Researcher: The target is a bacterial two-component system response regulator.

Target sequence: MSKAKIMIVEDEWITAEDIKMRLQALGYTVSSPASTGKEAIQKAKEDKPDLVLMDIVLKGEMDGIEAASQIHTCLDIPIIYLTAYADEKILDRAKITKPSGYIVKPFIDEDLKIAIEIALYKHKSEKERKD

Starting binder sequence: MEHFLEQLEEDVEDLRRYPSAEDIREFKKLIRLMFRRVETEKDRKRVEKIERKVDEVEREYEASQ

Modelled complex:
Amino acid sequence: MSKAKIMIVEDEWITAEDIKMRLQALGYTVSSPASTGKEAIQKAKEDKPDLVLMDIVLKGEMDGIEAASQIHTCLDIPIIYLTAYADEKILDRAKITKPSGYIVKPFIDEDLKIAIEIALYKHKSEKERKD
Amino acid sequence: MEHFLEQLEEDVEDLRRYPSAEDIREFKKLIRLMFRRVETEKDRKRVEKIERKVDEVEREYEASQ
């Protein structure tokens, strides 16, 4: 469980490094971070992470919700959104995509662990039902 | 916190429909994480309700083995 490989998608490099260090301290492997939706899709294909932490708001033409939808649909990788609590309209859009979870900023390390473990559990359980 | 509780409440119903020994063990680990995290009596009672449902699933699963 603690060896799952997590990919971070976050356009603010200081934030991405902070999350990476916190995930590593929790025992996860962290793949090369992505800073745009397009980069996230490409890196998910290459690295095949077990889970993606996706900032909903990304710079560029593709927002995190669109990127997450493609990663989930094409690669069958569970997505957890990172969001600011004040973004109710964006959160409503994210909920429609039925993500594996979300984490509201600011968060503590235990929220990262809980969100990731629930998402991995759910994904594994859904895989077992596929025949 | 509300989001986590909602996810687990859905997941325990899926566990009831498609139980396995491994999933039951893993769900119990999630419950322990939640007990350490909850800060209100209301949320703790929701986790307790989920725990009771998992225990029920475990009993039914073991009886079927």

Modeller: All structures and outcomes here come from computation, so every verdict on binding is a prediction, not a measurement.

Researcher: Binder E26, in helix 2, lies against target Y121. Does E26L tend to improve or spoil binding?

Modeller: It is predicted to spoil it badly, and the binder has no reliable placement. Leucine can generally sit against an aromatic ring, so the lost charge or polarity may matter here.

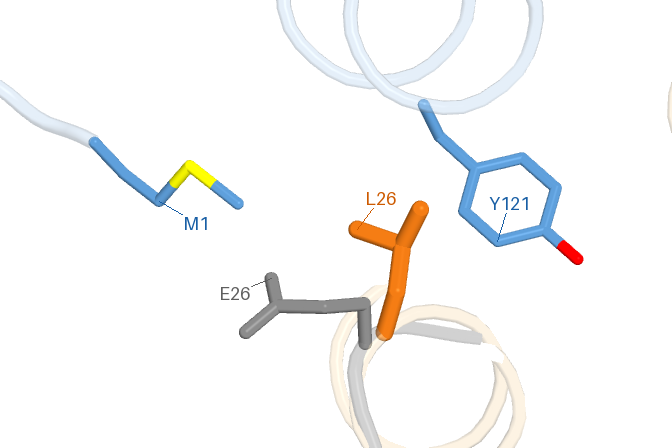
E26L is overlaid on the earlier pose near target M1 and Y121, with the old side chain gray, the new one orange and target residues blue. In every panel, a dashed line is a polar contact in that particular model; some don't hold up in repeat predictions, and the text doesn't count them.

Researcher: Is E26M, replacing the same glutamate beside target Y121, a stronger binder?

Modeller: No, it is predicted to be much weaker, again with an uncertain pose. A flexible nonpolar chain does not rescue the position, which suggests that leucine's branching was not the whole problem.

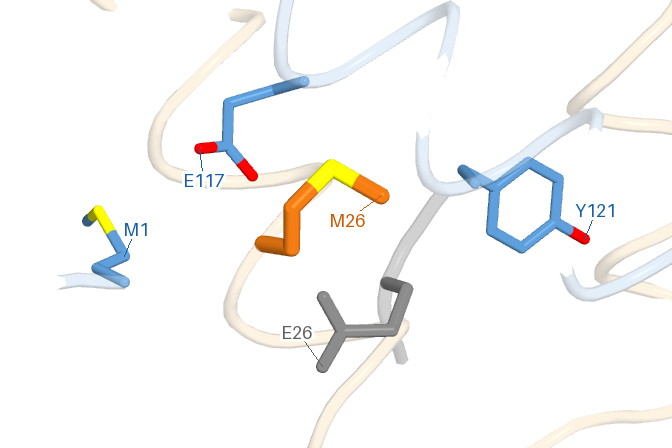
E26M is shown with target M1, E117 and Y121.

Researcher: How does H3M/E22D/D23L/K49R alter the interaction? Binder H3 hydrogen-bonds to the backbone of target Y102, E22 pairs with target K124, and D23 touches target Y121 and hydrogen-bonds to S125. K49 has no steady contact.

Modeller: The predicted interaction is greatly diminished, and no dependable pose emerges. Several polar contacts are at stake together, so no single substitution can be blamed.

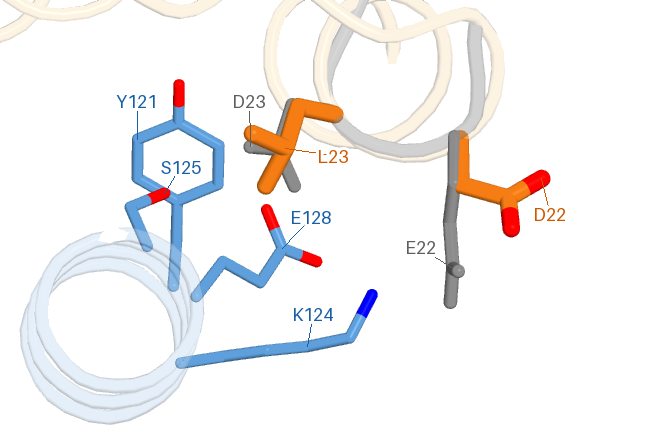
D23L and E22D are overlaid on the earlier pose beside target Y121, K124, S125 and E128.

Researcher: Tell me whether F4Y/E22I/D23N/R37N affects binding. Besides the E22 and D23 contacts, this involves binder F4, against target D111, I114, A115 and I118, and binder R37, which touches target I108 and I114 and forms a salt bridge with D111.

Modeller: It seems to: predicted binding weakens. Y4 keeps the nonpolar contacts, and N23 hydrogen-bonds to target E128. However, I22 and N37 cannot form the old salt bridges, and binder D14 loses its own with target K122. Those losses could explain the decline, though none is isolated.

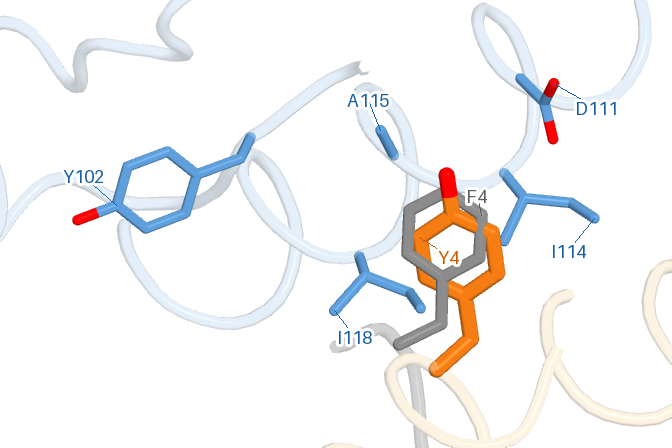
F4Y is shown with target Y102, D111, I114, A115 and I118.

Researcher: Binder L15, in helix 1, only grazes target Y121. Does L15Q help or hurt?

Modeller: It is predicted to hurt severely, leaving the pose unresolved. So faint a contact hardly explains that. The leucine may help hold the binder's own helices in position.

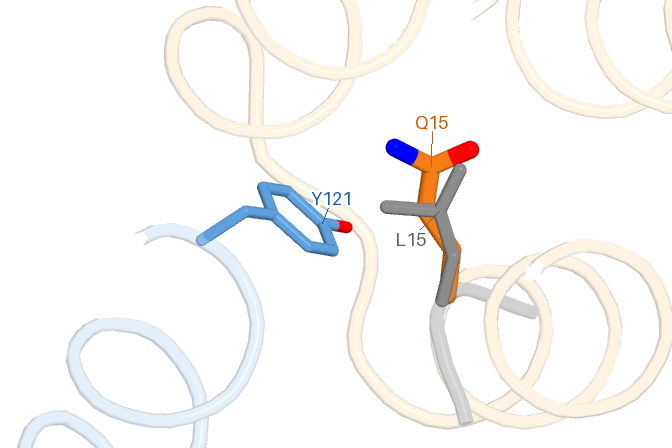
L15Q is shown with target Y121.

Researcher: Is L8M/L15W/E26Q/L33V a stronger binder? Binder L8 touches target I118, L15 and E26 adjoin target Y121, and L33 rests against target K113 and E117.

Modeller: No, it is predicted to be far weaker, without a trustworthy pose. Positions 15 and 26 are already sensitive on their own, but the damage cannot be divided among these substitutions.

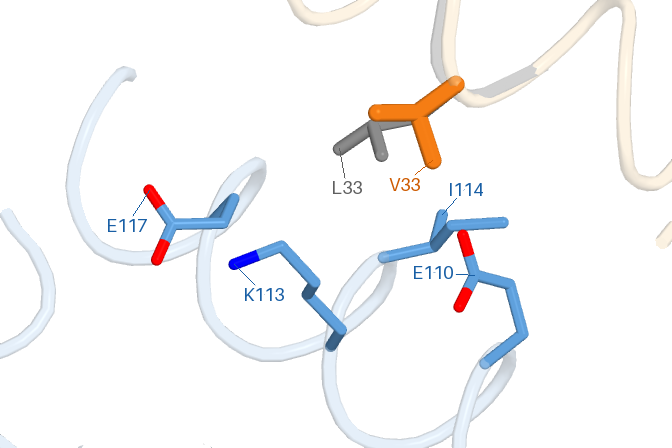
L33V is overlaid on the earlier pose with target E110, K113, I114 and E117.

Researcher: Binder F27, in helix 2, lies against target Y121. What does F27A do to the interaction?

Modeller: The modelled interaction is sharply diminished, and the binder's placement becomes uncertain. Removing the ring probably leaves a gap beside the tyrosine.

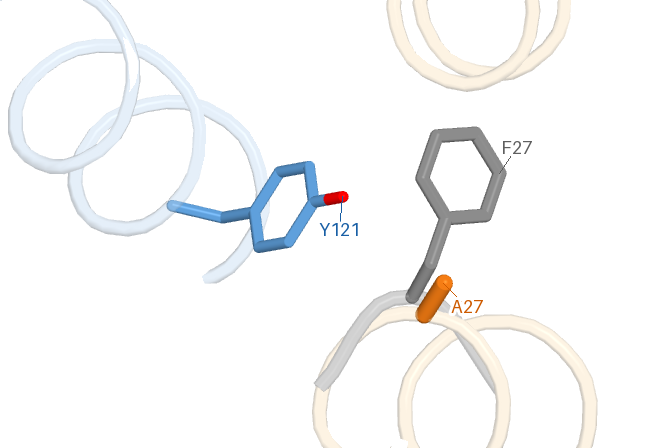
F27A is shown with target Y121.

Researcher: Binder D11, in helix 1, forms a salt bridge with target K122. Does D11L affect binding?

Modeller: It seems to: predicted binding improves, and this variant becomes the template. L11 lies against target Y121 and K122, while binder D14 switches its salt bridge from K122 to target R129. Covering the ring and the lysine's hydrocarbon stem is plausibly worth more than the original charge pair.

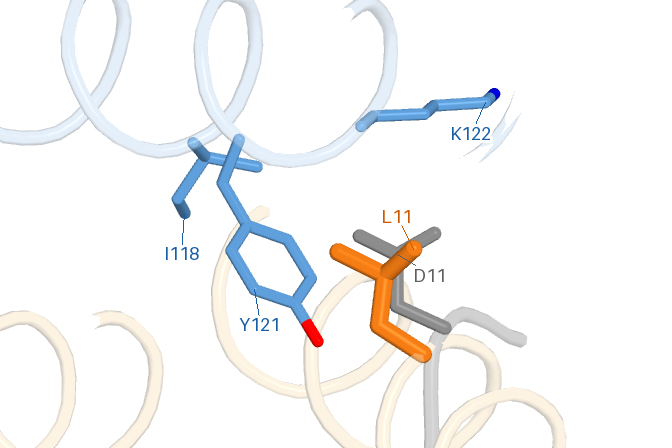
D11L is shown with target I118, Y121 and K122.

Researcher: Binder E22 pairs with target K124 but also sits near the like-charged E128. Does E22S improve or spoil binding?

Modeller: Neither, in the prediction, so the template keeps E22. Serine hydrogen-bonds to K124, and relief from the repulsion may offset the lost salt bridge.

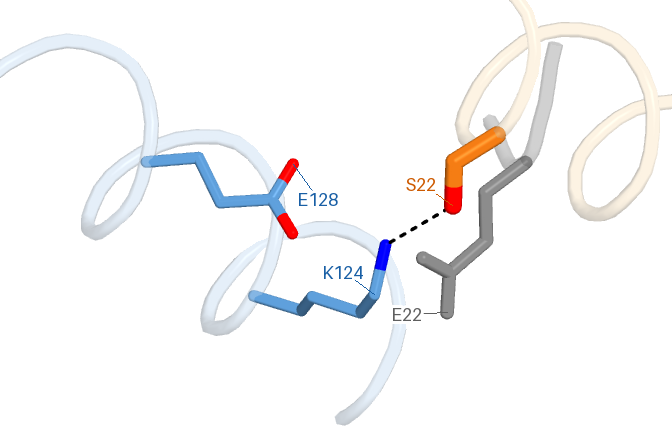
E22S is shown with target K124 and E128.

Researcher: Is F27Y, which adds a hydroxyl to the binder ring touching target Y121, a stronger binder?

Modeller: No, it is predicted to be much weaker. Y27 still meets Y121, and binder D14 gains a hydrogen bond to target S125, but binder L8 loses target I118 and D23 loses Y121. Together with the alanine result, this suggests a close-fitting site that suits an unmodified phenyl ring.

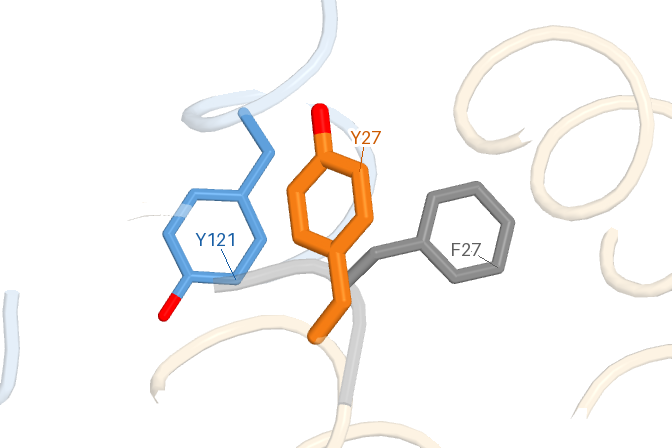
F27Y is shown with target Y121.

Researcher: Binder E41, in helix 3, has no steady target contact. How does E41R alter the interaction?

Modeller: It leaves the predicted interaction essentially unaltered and is not kept. Arginine finds no lasting partner either, so the charge reversal is probably too remote to matter.

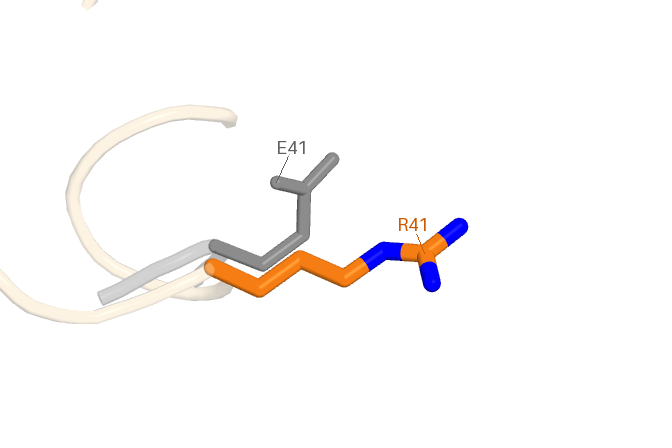
E41R is shown with no target residue close enough to be drawn.

Researcher: Does L15F, at the binder leucine that skims target Y121, affect binding?

Modeller: It seems to: predicted binding weakens greatly. The ring still only brushes Y121. Binder D23 gains a salt bridge with target K124, but Y18 loses target R129, and E26 leaves Y121 and nears the like-charged target E117. Since glutamine also fares poorly, position 15 may need both leucine's shape and its nonpolar character.

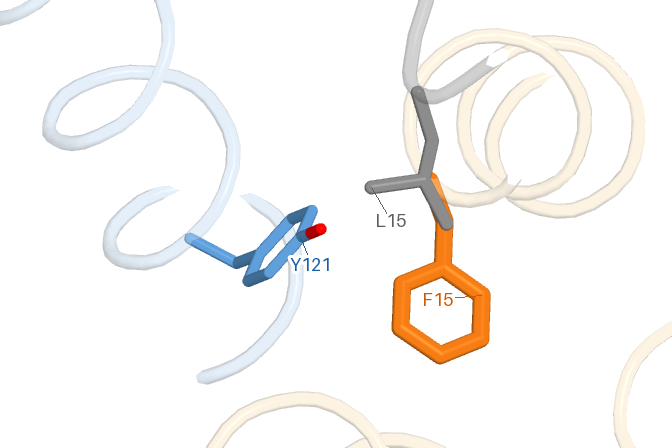
L15F is shown with target Y121.

Researcher: Binder L33, in helix 2, rests against target K113 and E117. Does L33I improve or spoil binding?

Modeller: It is expected to spoil it considerably. I33 contacts target E110 and I114 instead. Farther along, binder E22 loses target K124 to D23, and E26 moves from target Y121 toward E117. Branching next to the backbone may shift how the whole helix sits.

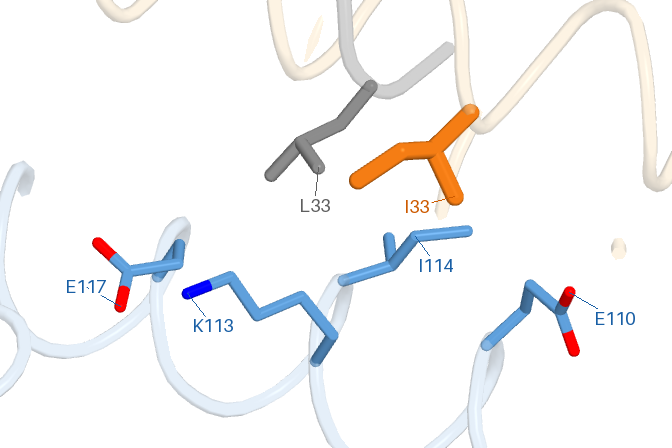
L33I is shown with target E110, K113, I114 and E117.

Researcher: Is Q7D/D23L/E26D/V57I a stronger binder? Binder Q7 touches target I118 and hydrogen-bonds to the backbone of S100. Binder D23 and E26 touch target Y121, with D23 near the like-charged E128, and V57 has no steady contact.

Modeller: Yes, it is predicted to be stronger and becomes the template. D7 keeps I118 and forms a salt bridge with target K122. L23 spreads across target Y121, K124, S125 and E128, while D26 keeps Y121 and pairs with K124. Binder S20 gains a hydrogen bond to E128, and I57 stays off the interface.

Better charge matching and more nonpolar contact are plausible reasons, but no substitution earns the credit alone. D23L also belongs to an earlier variant that fares badly, so its company seems to matter.

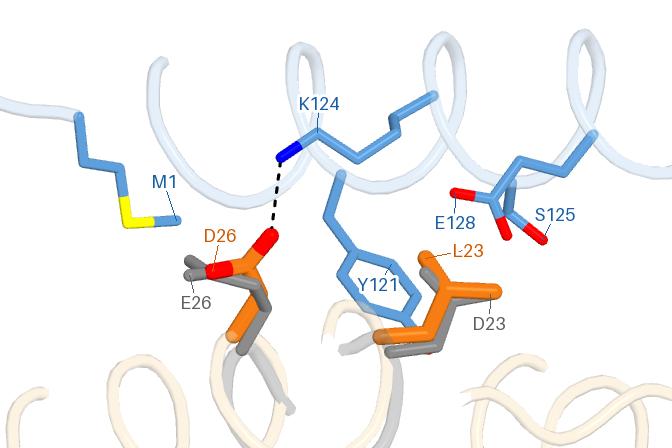
D23L and E26D are shown with target M1, Y121, K124, S125 and E128.

Researcher: How does F4T/Y18L/S20Q/L33F alter the interaction? Binder F4 covers target D111, I114, A115 and I118. In the binder's loop, Y18 touches target R129 and S20 bonds to E128. Binder L33 now meets target K113, I114 and E117.

Modeller: The predicted interaction is greatly diminished. L18, Q20 and F33 keep their partners, but T4 makes only faint contact with I114 and I118. Binder R17 also approaches the like-charged R129. Uncovering the nonpolar patch is a likely cause, though it is not tested separately.

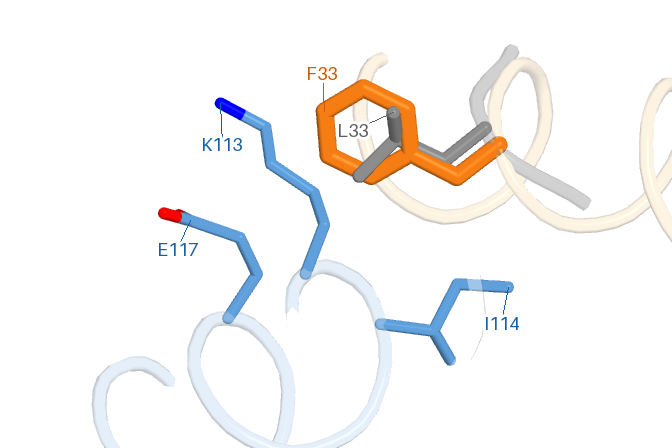
L33F is shown with target K113, I114 and E117.

Researcher: Binder R37, in helix 2, touches target I108, E110 and I114 and pairs with D111. Does R37M affect binding?

Modeller: It seems to: predicted binding weakens. Methionine keeps E110 and I114 but loses I108 and the salt bridge. Arginine probably suits this mixed surface because it offers both a long stem and a positive tip.

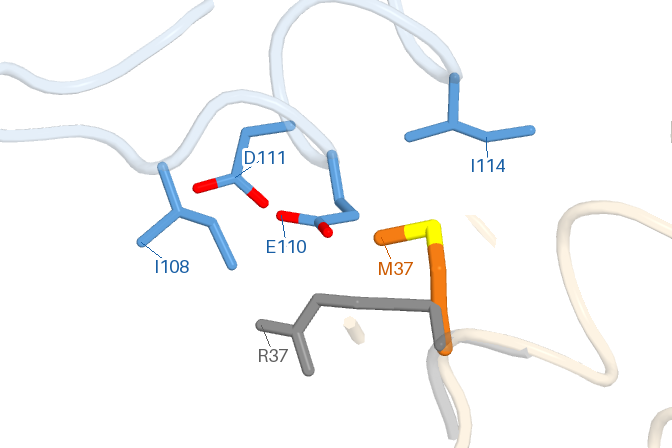
R37M is shown with target I108, E110, D111 and I114.

Researcher: Does L15F/L23E/F27M/R37H improve or spoil binding? Binder L15, L23 and F27 all adjoin target Y121, L23 also reaches K124, S125 and E128, and R37 pairs with target D111.

Modeller: It is predicted to spoil it badly. E23 hydrogen-bonds to Y121 and S125 but puts a negative charge beside E128. H37 makes hydrogen bonds to target E110 and D111 in place of the salt bridge. M27 keeps Y121, and F15 only brushes the target, while binder D14 and Y18 both lose target R129. L15F is damaging alone in an earlier template, but the others may contribute.

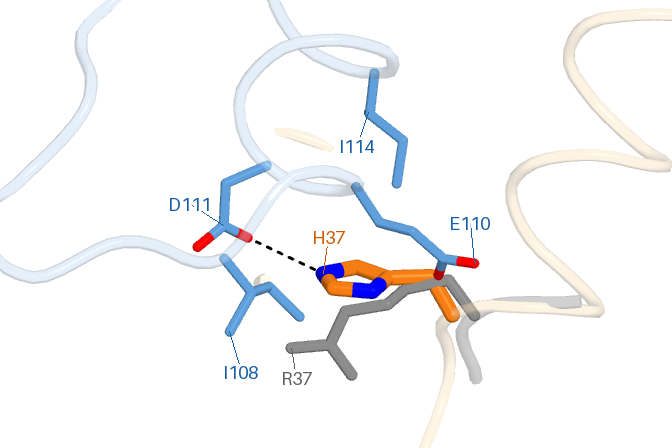
R37H is shown with target I108, E110, D111 and I114.

Researcher: Is H3Y/Y18F/F27Y/R37Q a stronger binder? Binder H3 now only skims target Y102, while Y18 touches target R129, F27 meets Y121 and R37 pairs with D111.

Modeller: No, it is predicted to be far weaker, and its pose cannot be trusted. That fits the earlier results for F27Y and for removing the charge at position 37, without showing what each substitution costs here.

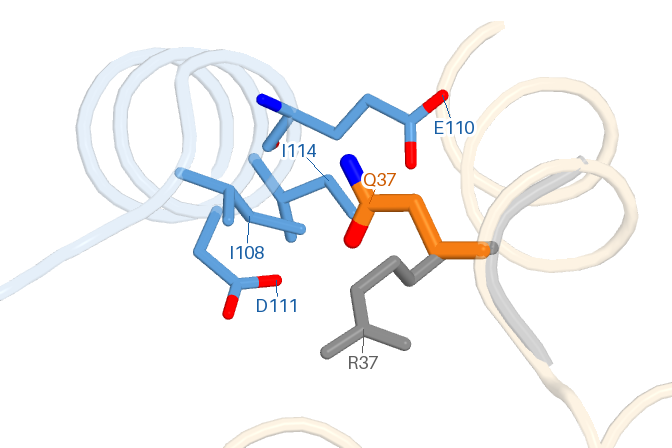
R37Q is overlaid on the earlier pose with target I108, E110, D111 and I114.

Researcher: How does Y18W, at the binder loop residue lying against target R129, alter the interaction?

Modeller: The predicted interaction is about the same, so the template keeps tyrosine. Tryptophan also rests against R129, and its larger ring apparently adds little.

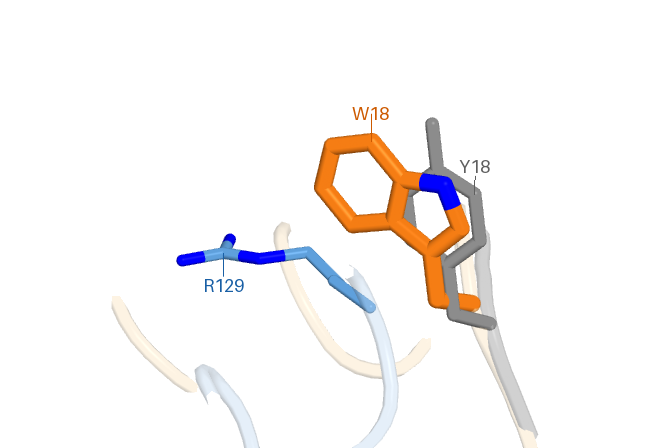
Y18W is shown with target R129.

Researcher: Which design is best overall?

Modeller: The template carrying Q7D/D11L/D23L/E26D/V57I. It is predicted to bind far better than the starting design, and its interface is modelled with confidence.

Final binder sequence: MEHFLEDLEELVEDLRRYPSAELIRDFKKLIRLMFRRVETEKDRKRVEKIERKVDEIEREYEASQ

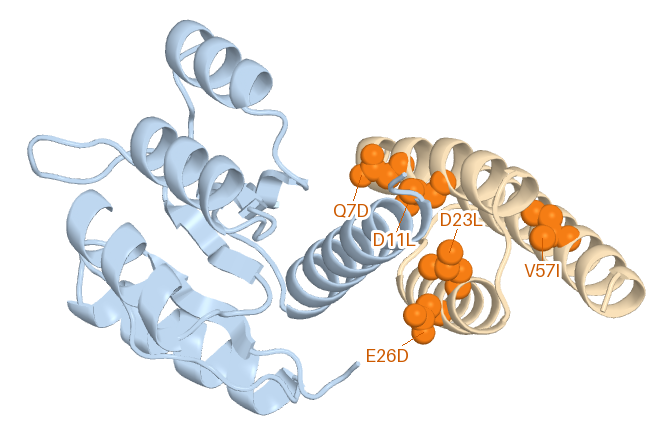
The final complex shows the target in pale blue and the binder in pale orange, with side chains that differ from the start as orange spheres.

Researcher: What does this target want from a binder?

Modeller: The predictions favor nonpolar cover along the target helix bearing I114, I118 and Y121. Binder F4, L8, L30, L33 and M34 cover the isoleucine end, while L11, L23 and F27 gather around Y121. The clearest evidence supports leucine at 11, 15 and 33 and phenylalanine at 27. Positions 30 and 34 are never varied, so their role is inferred from contacts alone.

Around that core, the predictions favor matched charges: binder R37 with target D111, D7 with K122, D26 with K124 and D14 with R129. D7, L23 and D26 are supported only as part of a group. There is some freedom to use tryptophan at 18, serine at 22 or arginine at 41.

The changes to avoid, on these predictions, are a nonpolar residue at 26, an uncharged one at 37, and even modest reshaping at 15, 27 or 33. Position 15 deserves that care although it scarcely reaches the target.